# Tuning a minibinder against a CheW-like protein

The target is a bacterial CheW-like domain-containing protein, and the sequence used here may cover just one domain of it.

Target sequence: MWLTKPQDTQGILEERARLLARPPERKAVIGDVLEVLTFHLGTEYIGIPTEGVHEIQPLSAHRWSRIPCAPDFILGIVNLRGRIYSIMDLTVFWGLPPRPLSEKAHILLVKGGRDNGHPEMELTLLIDDLGKVCRLRLNDLSPVPLTVSPRVQAHVRGVTSDMMMVLDLDSFLSDPNIIVREGE

The site combines a helix near the target's N terminus, the loop after it, and a neighbouring surface made mostly of strands. The binder is a 65-residue miniprotein with helices and strands of its own.

Starting binder: HPKMKMTKEQKKLYKILEKHAKKNGMTLIVKENFALIRHGGETYLFPTKEEFLLFLKPFVKAKKQ

Predicted complex (target, then binder):
């Protein structure tokens, strides 16, 4: 059985419990702050707004199916509690080299984007390893280097000093190129 | 109020967390299958429902001490 040892999990939760039971000592940062969930895609370190994340699931916990004739950036589909979602491989969408599925792969159910009466877009993003949650100041982001492809530039808000690419999730989810159209 | 499914015992523990959070200006974001707690300038991720629910009992114990 693949699981973290019970005492390791208990010790981690007990330490966190002690921390969170104390009143916070730090003042909240006021201003233009973005909270992101971080993860890896190959060698890339990515952050997406937590606001758009609705589920976090290990890929290994779910049966998923390849789709015949789907675009190459669609790994397949997955059923999450009776609803079907695409699994998007963002690295393929960005034109990056293919990589084997990670043993620590997760899917993130994300929702957002779409304007003017259209329902928001919903899909799962394939990630190699789940990171943590960080809070960033928008003024601390650097522009994306001009050497990255236009598809990457189009939906990346900026880069942190530790080389995290911060995705503009609503912009990405509004991109007409991620829509799978029947009969094409 | 949260979509996360809890037993009656877990709901009692969660209410204690919720009261503590209101008193101390913490934010609880409890989704169906994961949770976030903002505590000061940090945000703590509970990536699964099981991890969050298992945290509740140690939290109540730590609060009493």
């Amino acid at each position: 059985m693949w699981l973290t040892k019970p005492q390791d999990t208990q010790g981690i939760l007990e330490e966190r419990a002690r921390l969170l039971a104390r009143p916070p000592e730090r003042k909240a940062v006021i201003g233009d702050v973005l909270e992101v969930l971080t993860f890896h895609l190959g060698t890339e370190y990515i952050g997406i707004p937590t606001e758009g994340v609705h589920e976090i699931q290990p890929l290994s916990a779910h049966r998923w199916s390849r789709i015949p004739c789907a675009p190459d950036f669609i790994l397949g589909i997955v059923n999450l509690r009776g609803r079907i979602y695409s699994i998007m491989d963002l690295t393929v969408f960005w034109g990056l080299p293919p990589r084997p599925l990670s043993e620590k792969a997760h899917i993130l159910l994300v929702k957002g984007g779409r304007d003017n009466g259209h329902p928001e877009m919903e899909l799962t993003l394939l990630i190699d390893d789940l990171g943590k949650v960080c809070r960033l100041r928008l003024n601390d982001l650097s522009p994306v280097p001009l050497t990255v492809s236009p598809r990457v530039q189009a939906h990346v808000r900026g880069v942190t000093s530790d080389m995290m690419m911060v995705l503009d999730l609503d912009s990405f989810l509004s991109d007409p190129n991620i829509i799978v159209r029947e009969g094409e | 109020h949260p979509k996360m499914k809890m037993t009656k015992e877990q709901k009692k523990l969660y209410k204690i967390l919720e009261k503590h959070a209101k008193k101390n200006g913490m934010t609880l974001i409890v989704k169906e299958n994961f949770a976030l707690i903002r505590h000061g300038g940090e945000t703590y991720l509970f990536p699964t429902k099981e991890e969050f629910l298992l945290f509740l009992k140690p939290f109540v114990k730590a609060k009493k001490q």

The target helix presents R16, A17, L20 and A21 and leads into a loop containing P23 and P24. The strands offer nonpolar side chains such as I56, L130 and V133, alongside charged E35, E55 and R135.

Every structure and binding change here is a computer prediction, not a measurement. Each mutant is built on the best design so far, called the parent, and compared with it.

## A62W

Binder A62, in the second helix, rests against target R18. Introduced into the parent, A62W produces a large loss in predicted binding. The mutant has no reliable docked arrangement, so its contacts are unknown. Tryptophan may simply be too bulky for a spot where alanine already reaches the target.

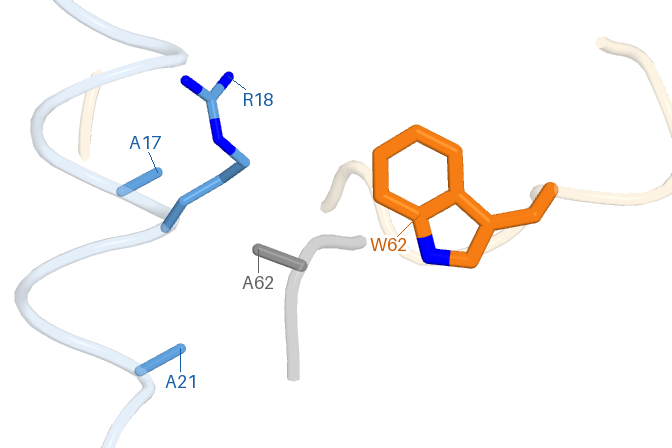
A62W overlaid on the parent's pose, with the old side chain gray, the new one orange, and target A17, R18 and A21 blue. Dashes in these pictures mark polar contacts in a single prediction; only those that persist from model to model count as bonds in the text.

## N33D

Binder N33 sits in a loop and only grazes target E55, Q57 and R81. The N33D mutant shows much poorer predicted binding and cannot be placed with confidence. Aspartate is about the size of asparagine, so the likely trouble is the new negative charge near target E55.

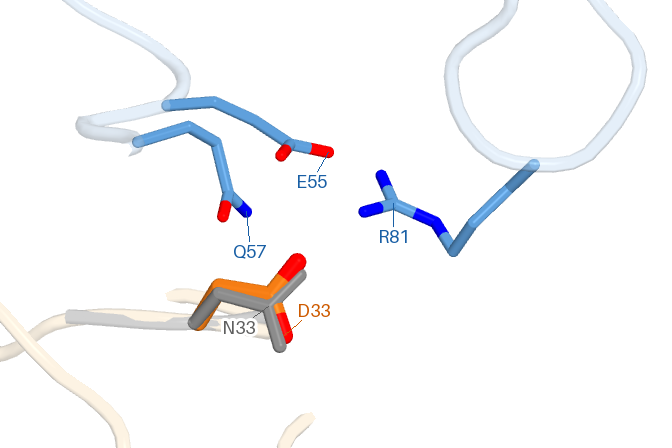
N33D overlaid on the parent's pose, near target E55, Q57 and R81.

## A62R

This replacement puts arginine in place of binder A62, the alanine touching target R18. Relative to the parent, modelled binding deteriorates sharply, and no dependable complex emerges. Repulsion from R18 could contribute, but neutral tryptophan also fares badly here, making size the simpler shared explanation.

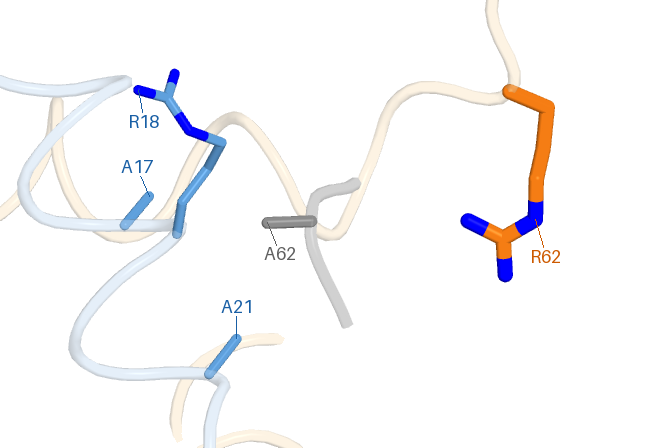
A62R superimposed on the parent's pose, beside target A17, R18 and A21.

## H39D and F46Y

Binder H39, in the second strand, contacts target L20 and P24 and hydrogen-bonds to the backbone of R22. Binder F46, in the third strand, lies against target R16. Together, H39D and F46Y are predicted to make a far poorer binder, with no trustworthy pose. A carboxylate beside leucine and proline could be costly to strip of water, though the two replacements cannot be judged separately.

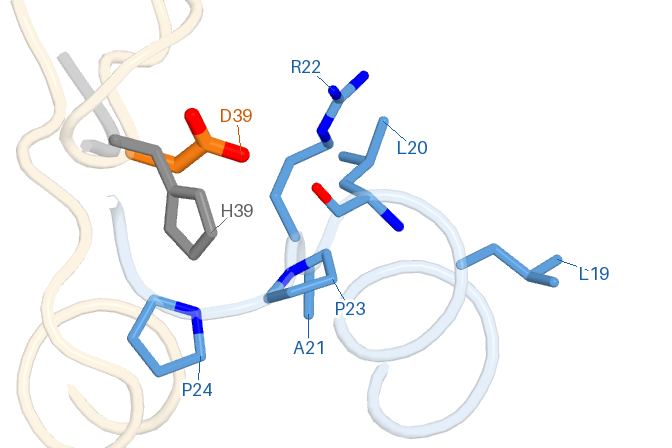
H39D beside the target stretch from L19 to P24.

## P58L

Binder P58 lies in the second helix and touches target E14. Introduced into the parent, P58L produces a gain in predicted binding. Leucine keeps the E14 contact and reaches target L13, which binder L54 now meets too. The benefit probably comes from added nonpolar packing, from restoring the helical backbone hydrogen bond that proline cannot donate, or both. This mutant becomes the parent.

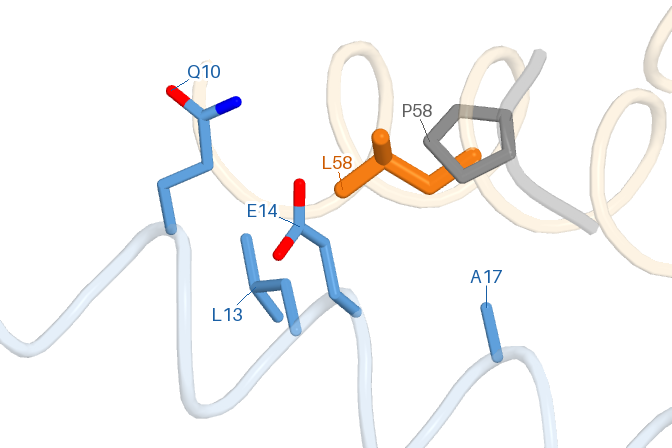
P58L with target Q10, L13, E14 and A17.

## E42Q

Binder E42, in the third strand, makes only glancing contact with target R135. The E42Q mutant shows much poorer computed binding. Glutamine skims R135 just as glutamate does, so the contacts don't explain the drop. Lost electrostatic attraction is one possibility, since opposite charges attract without touching.

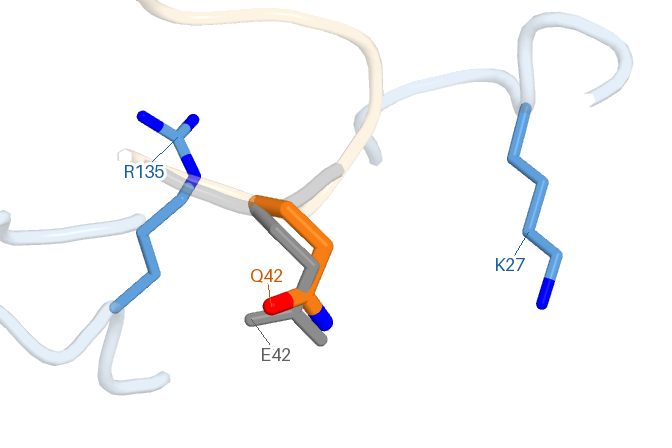
E42Q with target K27 and R135.

## Y44S

Binder Y44, also in the third strand, lies across target R16, L19 and L20. With Y44S, predicted binding deteriorates relative to the parent. Serine retains only R16, although binder M26 picks up a contact with target L20. The ring apparently covers the target's leucines in a way that a small polar residue cannot.

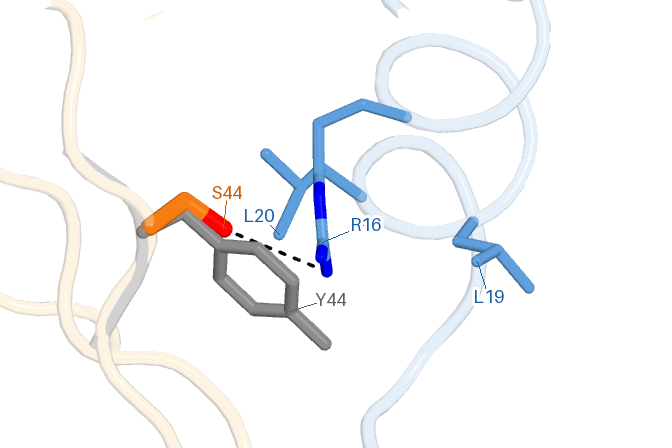
Y44S against target R16, L19 and L20.

## E42K and F59Y

Binder E42 lies at the fringe of target R135, while binder F59, in the second helix, presses on target L20 and A21. The combination of E42K and F59Y is predicted to leave a far poorer binder, whose placement is uncertain. Lysine could repel R135, and tyrosine could push a hydroxyl into a nonpolar patch. Either or both may be responsible.

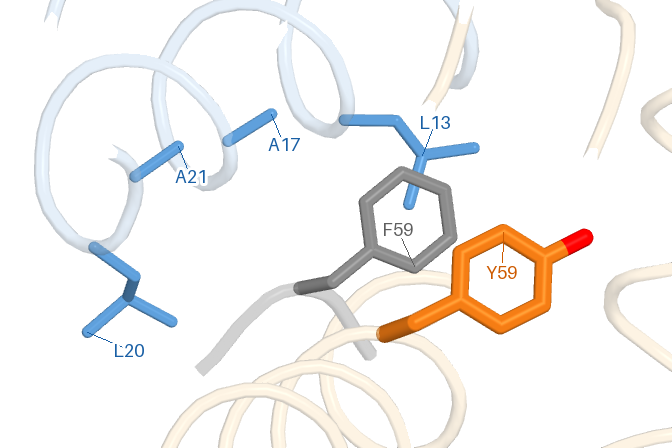
F59Y with target L13, A17, L20 and A21.

## L58K

The parent's L58 contacts L13 and E14 on the target helix. Introducing L58K produces essentially no net change in predicted binding. Lysine touches both residues, forms a salt bridge with E14 and hydrogen-bonds to target Q10. Its long hydrocarbon stem plausibly stands in for leucine, while the polar bonds may gain little in competition with water. The parent keeps L58.

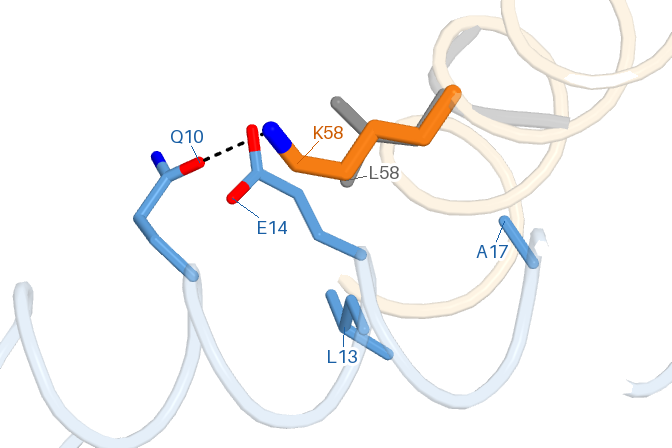
L58K with target Q10, L13, E14 and A17.

## K31E and F59Y

Binder loop residue K31 hydrogen-bonds to the backbone of target V53, and binder F59 meets target L20 and A21. The mutant carrying K31E and F59Y shows much poorer modelled binding, without a credible docking geometry. Glutamate cannot replace lysine as a donor to a backbone carbonyl. F59Y is also suspect, being shared with the E42K mutant, but it is never tested alone.

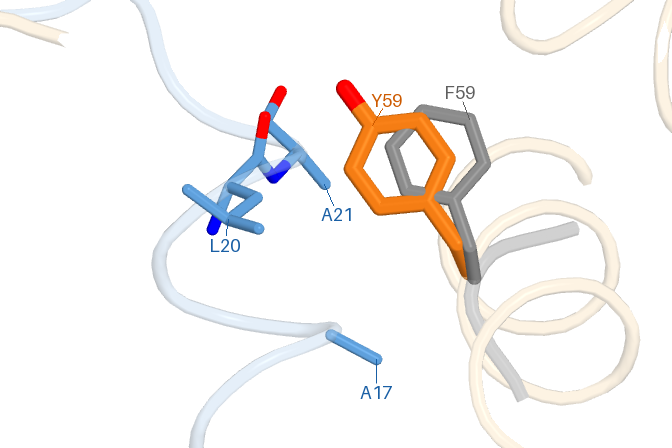
F59Y overlaid on the parent's pose, near target A17, L20 and A21.

## F55Y

Binder F55, in the second helix, sits on target R16, A17 and L20. Relative to the parent, computed binding deteriorates with F55Y. Tyrosine touches the same residues, so the contacts offer no explanation. Its hydroxyl may be partly buried without a good hydrogen-bond partner.

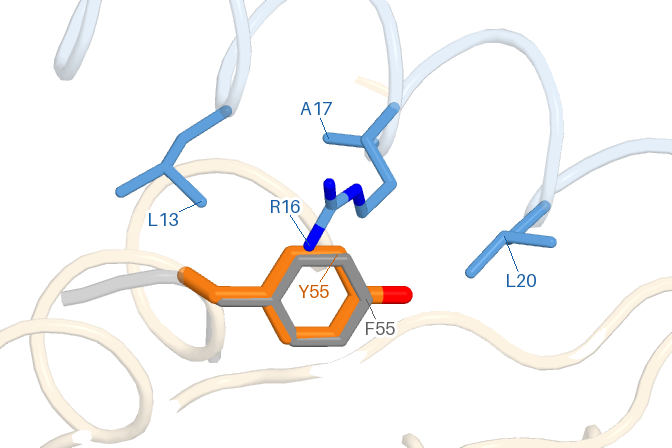
F55Y among target L13, R16, A17 and L20.

## F59I and A62L

In the parent's second helix, F59 contacts target L20 and A21, and A62 contacts target A17 and R18. F59I with A62L is predicted to give a much poorer binder. Both new side chains keep those partners, so any defect presumably lies in the quality of fit. Crowding at 62 would agree with the other replacements there, but branched isoleucine could also be a poor substitute for a flat ring.

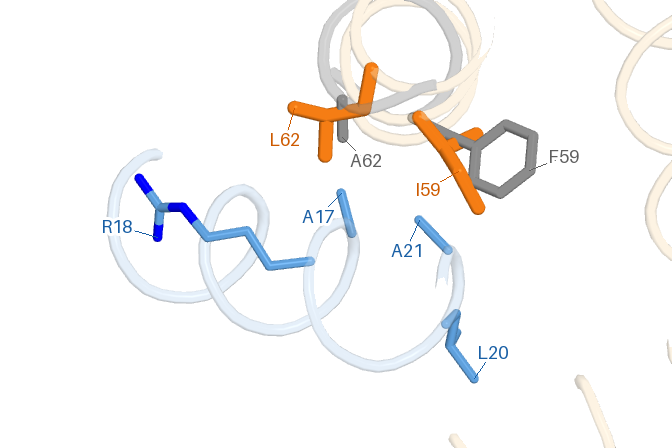
F59I and A62L with target A17, R18, L20 and A21.

## E32W and L36S

Binder E32, in a loop, forms a salt bridge with target R81, and binder L36, in the second strand, touches target T50. Introduced together, E32W and L36S produce a large loss in predicted binding and leave the pose unresolved. Tryptophan cannot form the salt bridge, and serine gives up nonpolar bulk that might also support the binder's fold. Their separate effects are unknown.

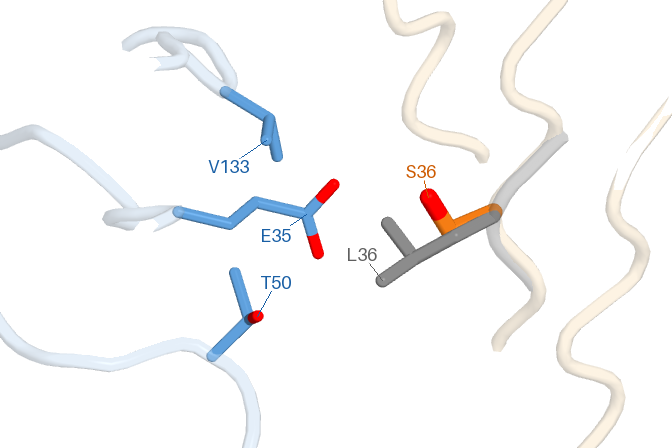
L36S superimposed on the parent's pose, near target E35, T50 and V133.

## H39F and K63L

Binder H39 touches target L20 and P24 and hydrogen-bonds to the R22 backbone, while binder K63, late in the second helix, hardly reaches target A21. The mutant with H39F and K63L shows better predicted binding.

F39 gives up the hydrogen bond but lies against target L20, P23, P24 and R26. L63 settles on target A21, and its backbone hydrogen-bonds to R22. Elsewhere, binder H20 gains a hydrogen bond to the target's A21 backbone, binder M26 meets target L20 and P23, and binder L36 eases away from target T50. Broader nonpolar coverage of the helix end and loop is the likely benefit, though neither replacement can claim it alone. Both join P58L in the new parent.

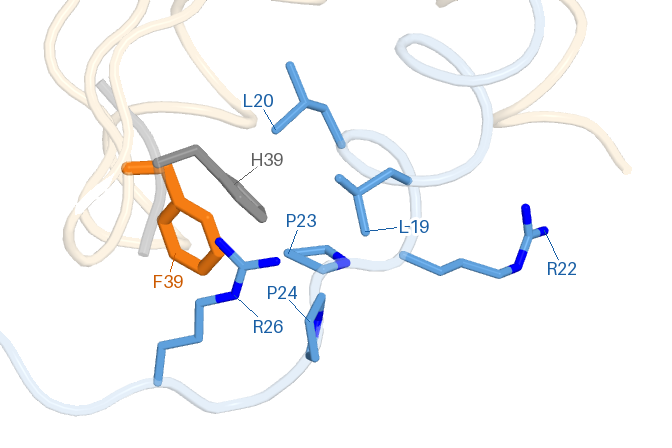
H39F with target L19, L20, R22, P23, P24 and R26.

## L45Y and L63I

Binder L45, in the third strand, contacts target V133 and makes a backbone hydrogen bond to target R16. Binder L63 engages target A21 and R22. With L45Y and L63I, modelled binding deteriorates steeply, and no convincing complex forms. Tyrosine may be too large for the space by V133, or isoleucine, which suits helices less well than leucine, may unsettle the helix end.

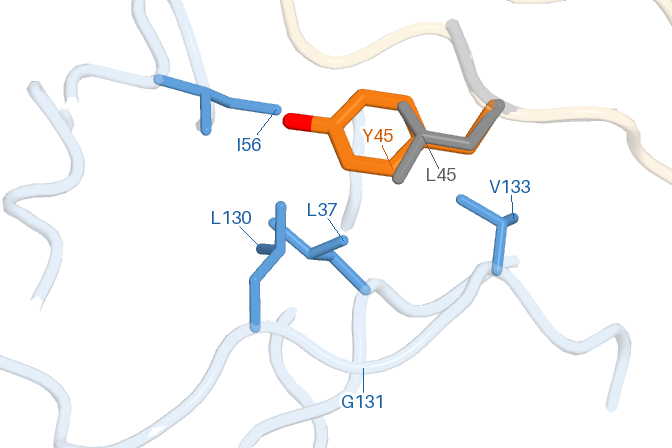
L45Y overlaid on the parent's pose, near target L37, I56, L130, G131 and V133.

## L36I

In this parent, binder L36 only brushes target E35, T50 and V133. L36I is predicted to leave a far poorer binder. Isoleucine actually sits closer against T50 and V133, but its neighbours change too. Binder T43 loses its packing and hydrogen bond with target E35 and bonds to the V133 backbone instead. Binder E32 comes near target E55, and binder R38 presses on target R135, both like-charge pairings. These changes probably outweigh the added local contact.

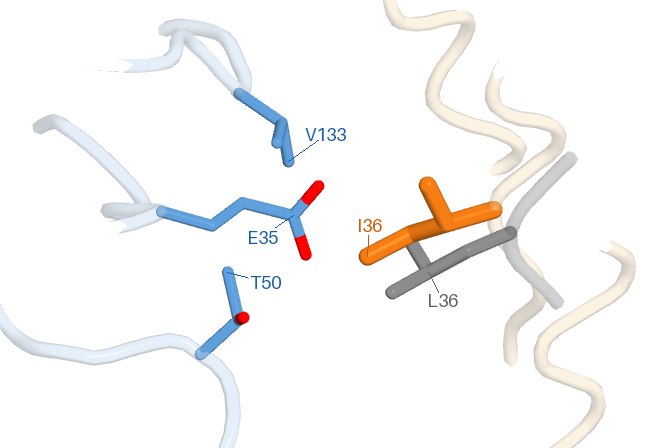
L36I with target E35, T50 and V133.

## E32Y and I37Y

Binder E32 pairs with target R81, and binder I37, in the second strand, touches target L20. Introduced into the parent, E32Y and I37Y produce a loss in computed binding. Each tyrosine keeps its predecessor's partner, but the salt bridge is gone. Binder M26 loses target L20, and binder Y44 loses target L19. New contacts from binder N33 to target E55 and I56, and from binder L36 to target T50, apparently fail to compensate. The missing charge or crowding around L20 could account for this, and the parent stays.

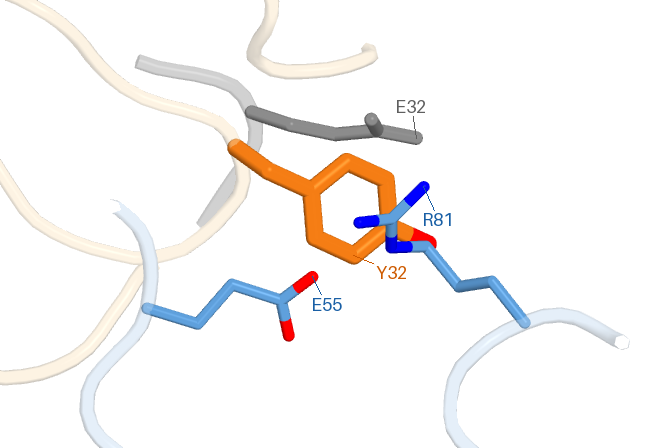
E32Y with target E55 and R81.

## The resulting design and what the target wants

The best design carries P58L, H39F and K63L, and is predicted to bind far better than the starting one.

Final sequence: HPKMKMTKEQKKLYKILEKHAKKNGMTLIVKENFALIRFGGETYLFPTKEEFLLFLKLFVKALKQ

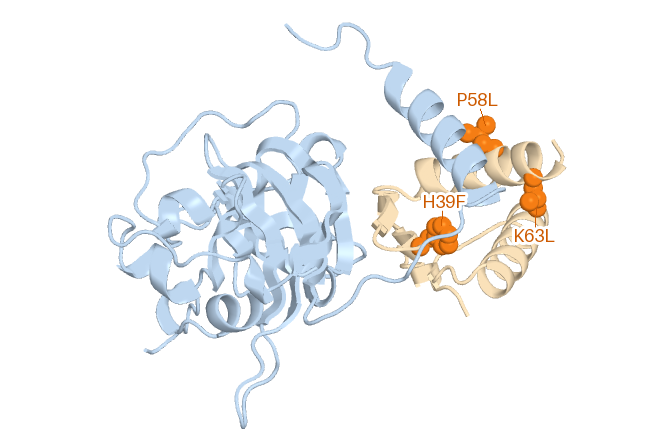
The whole final complex, with the target pale blue, the binder pale orange, and the H39F, P58L and K63L side chains as orange spheres.

The predictions favor a nonpolar surface wrapped around the target helix and following loop, centred on target L20 and A21. In the binder, that means aromatic rings at 44, 55 and 59, with phenylalanine preferred to tyrosine at 55, plus F39 and L63 as a pair. Binder position 58 suits a helix-friendly side chain long enough to reach target L13, and leucine and lysine serve about equally. Position 62 appears to need a small residue.

Toward the target's strands, the predictions favor keeping the binder's starting chemistry: neutral N33, acidic E42, and leucine over isoleucine at 36. Binder K31, E32 and L45 also look worth keeping, though that evidence comes from paired replacements. Binder F34, R38 and T43 make contacts here too, but are never varied.

The changes to avoid, on these predictions, are bulk at 62, a small polar residue at 44, added polar groups against the nonpolar face of the target helix, and extra packing that brings like charges together.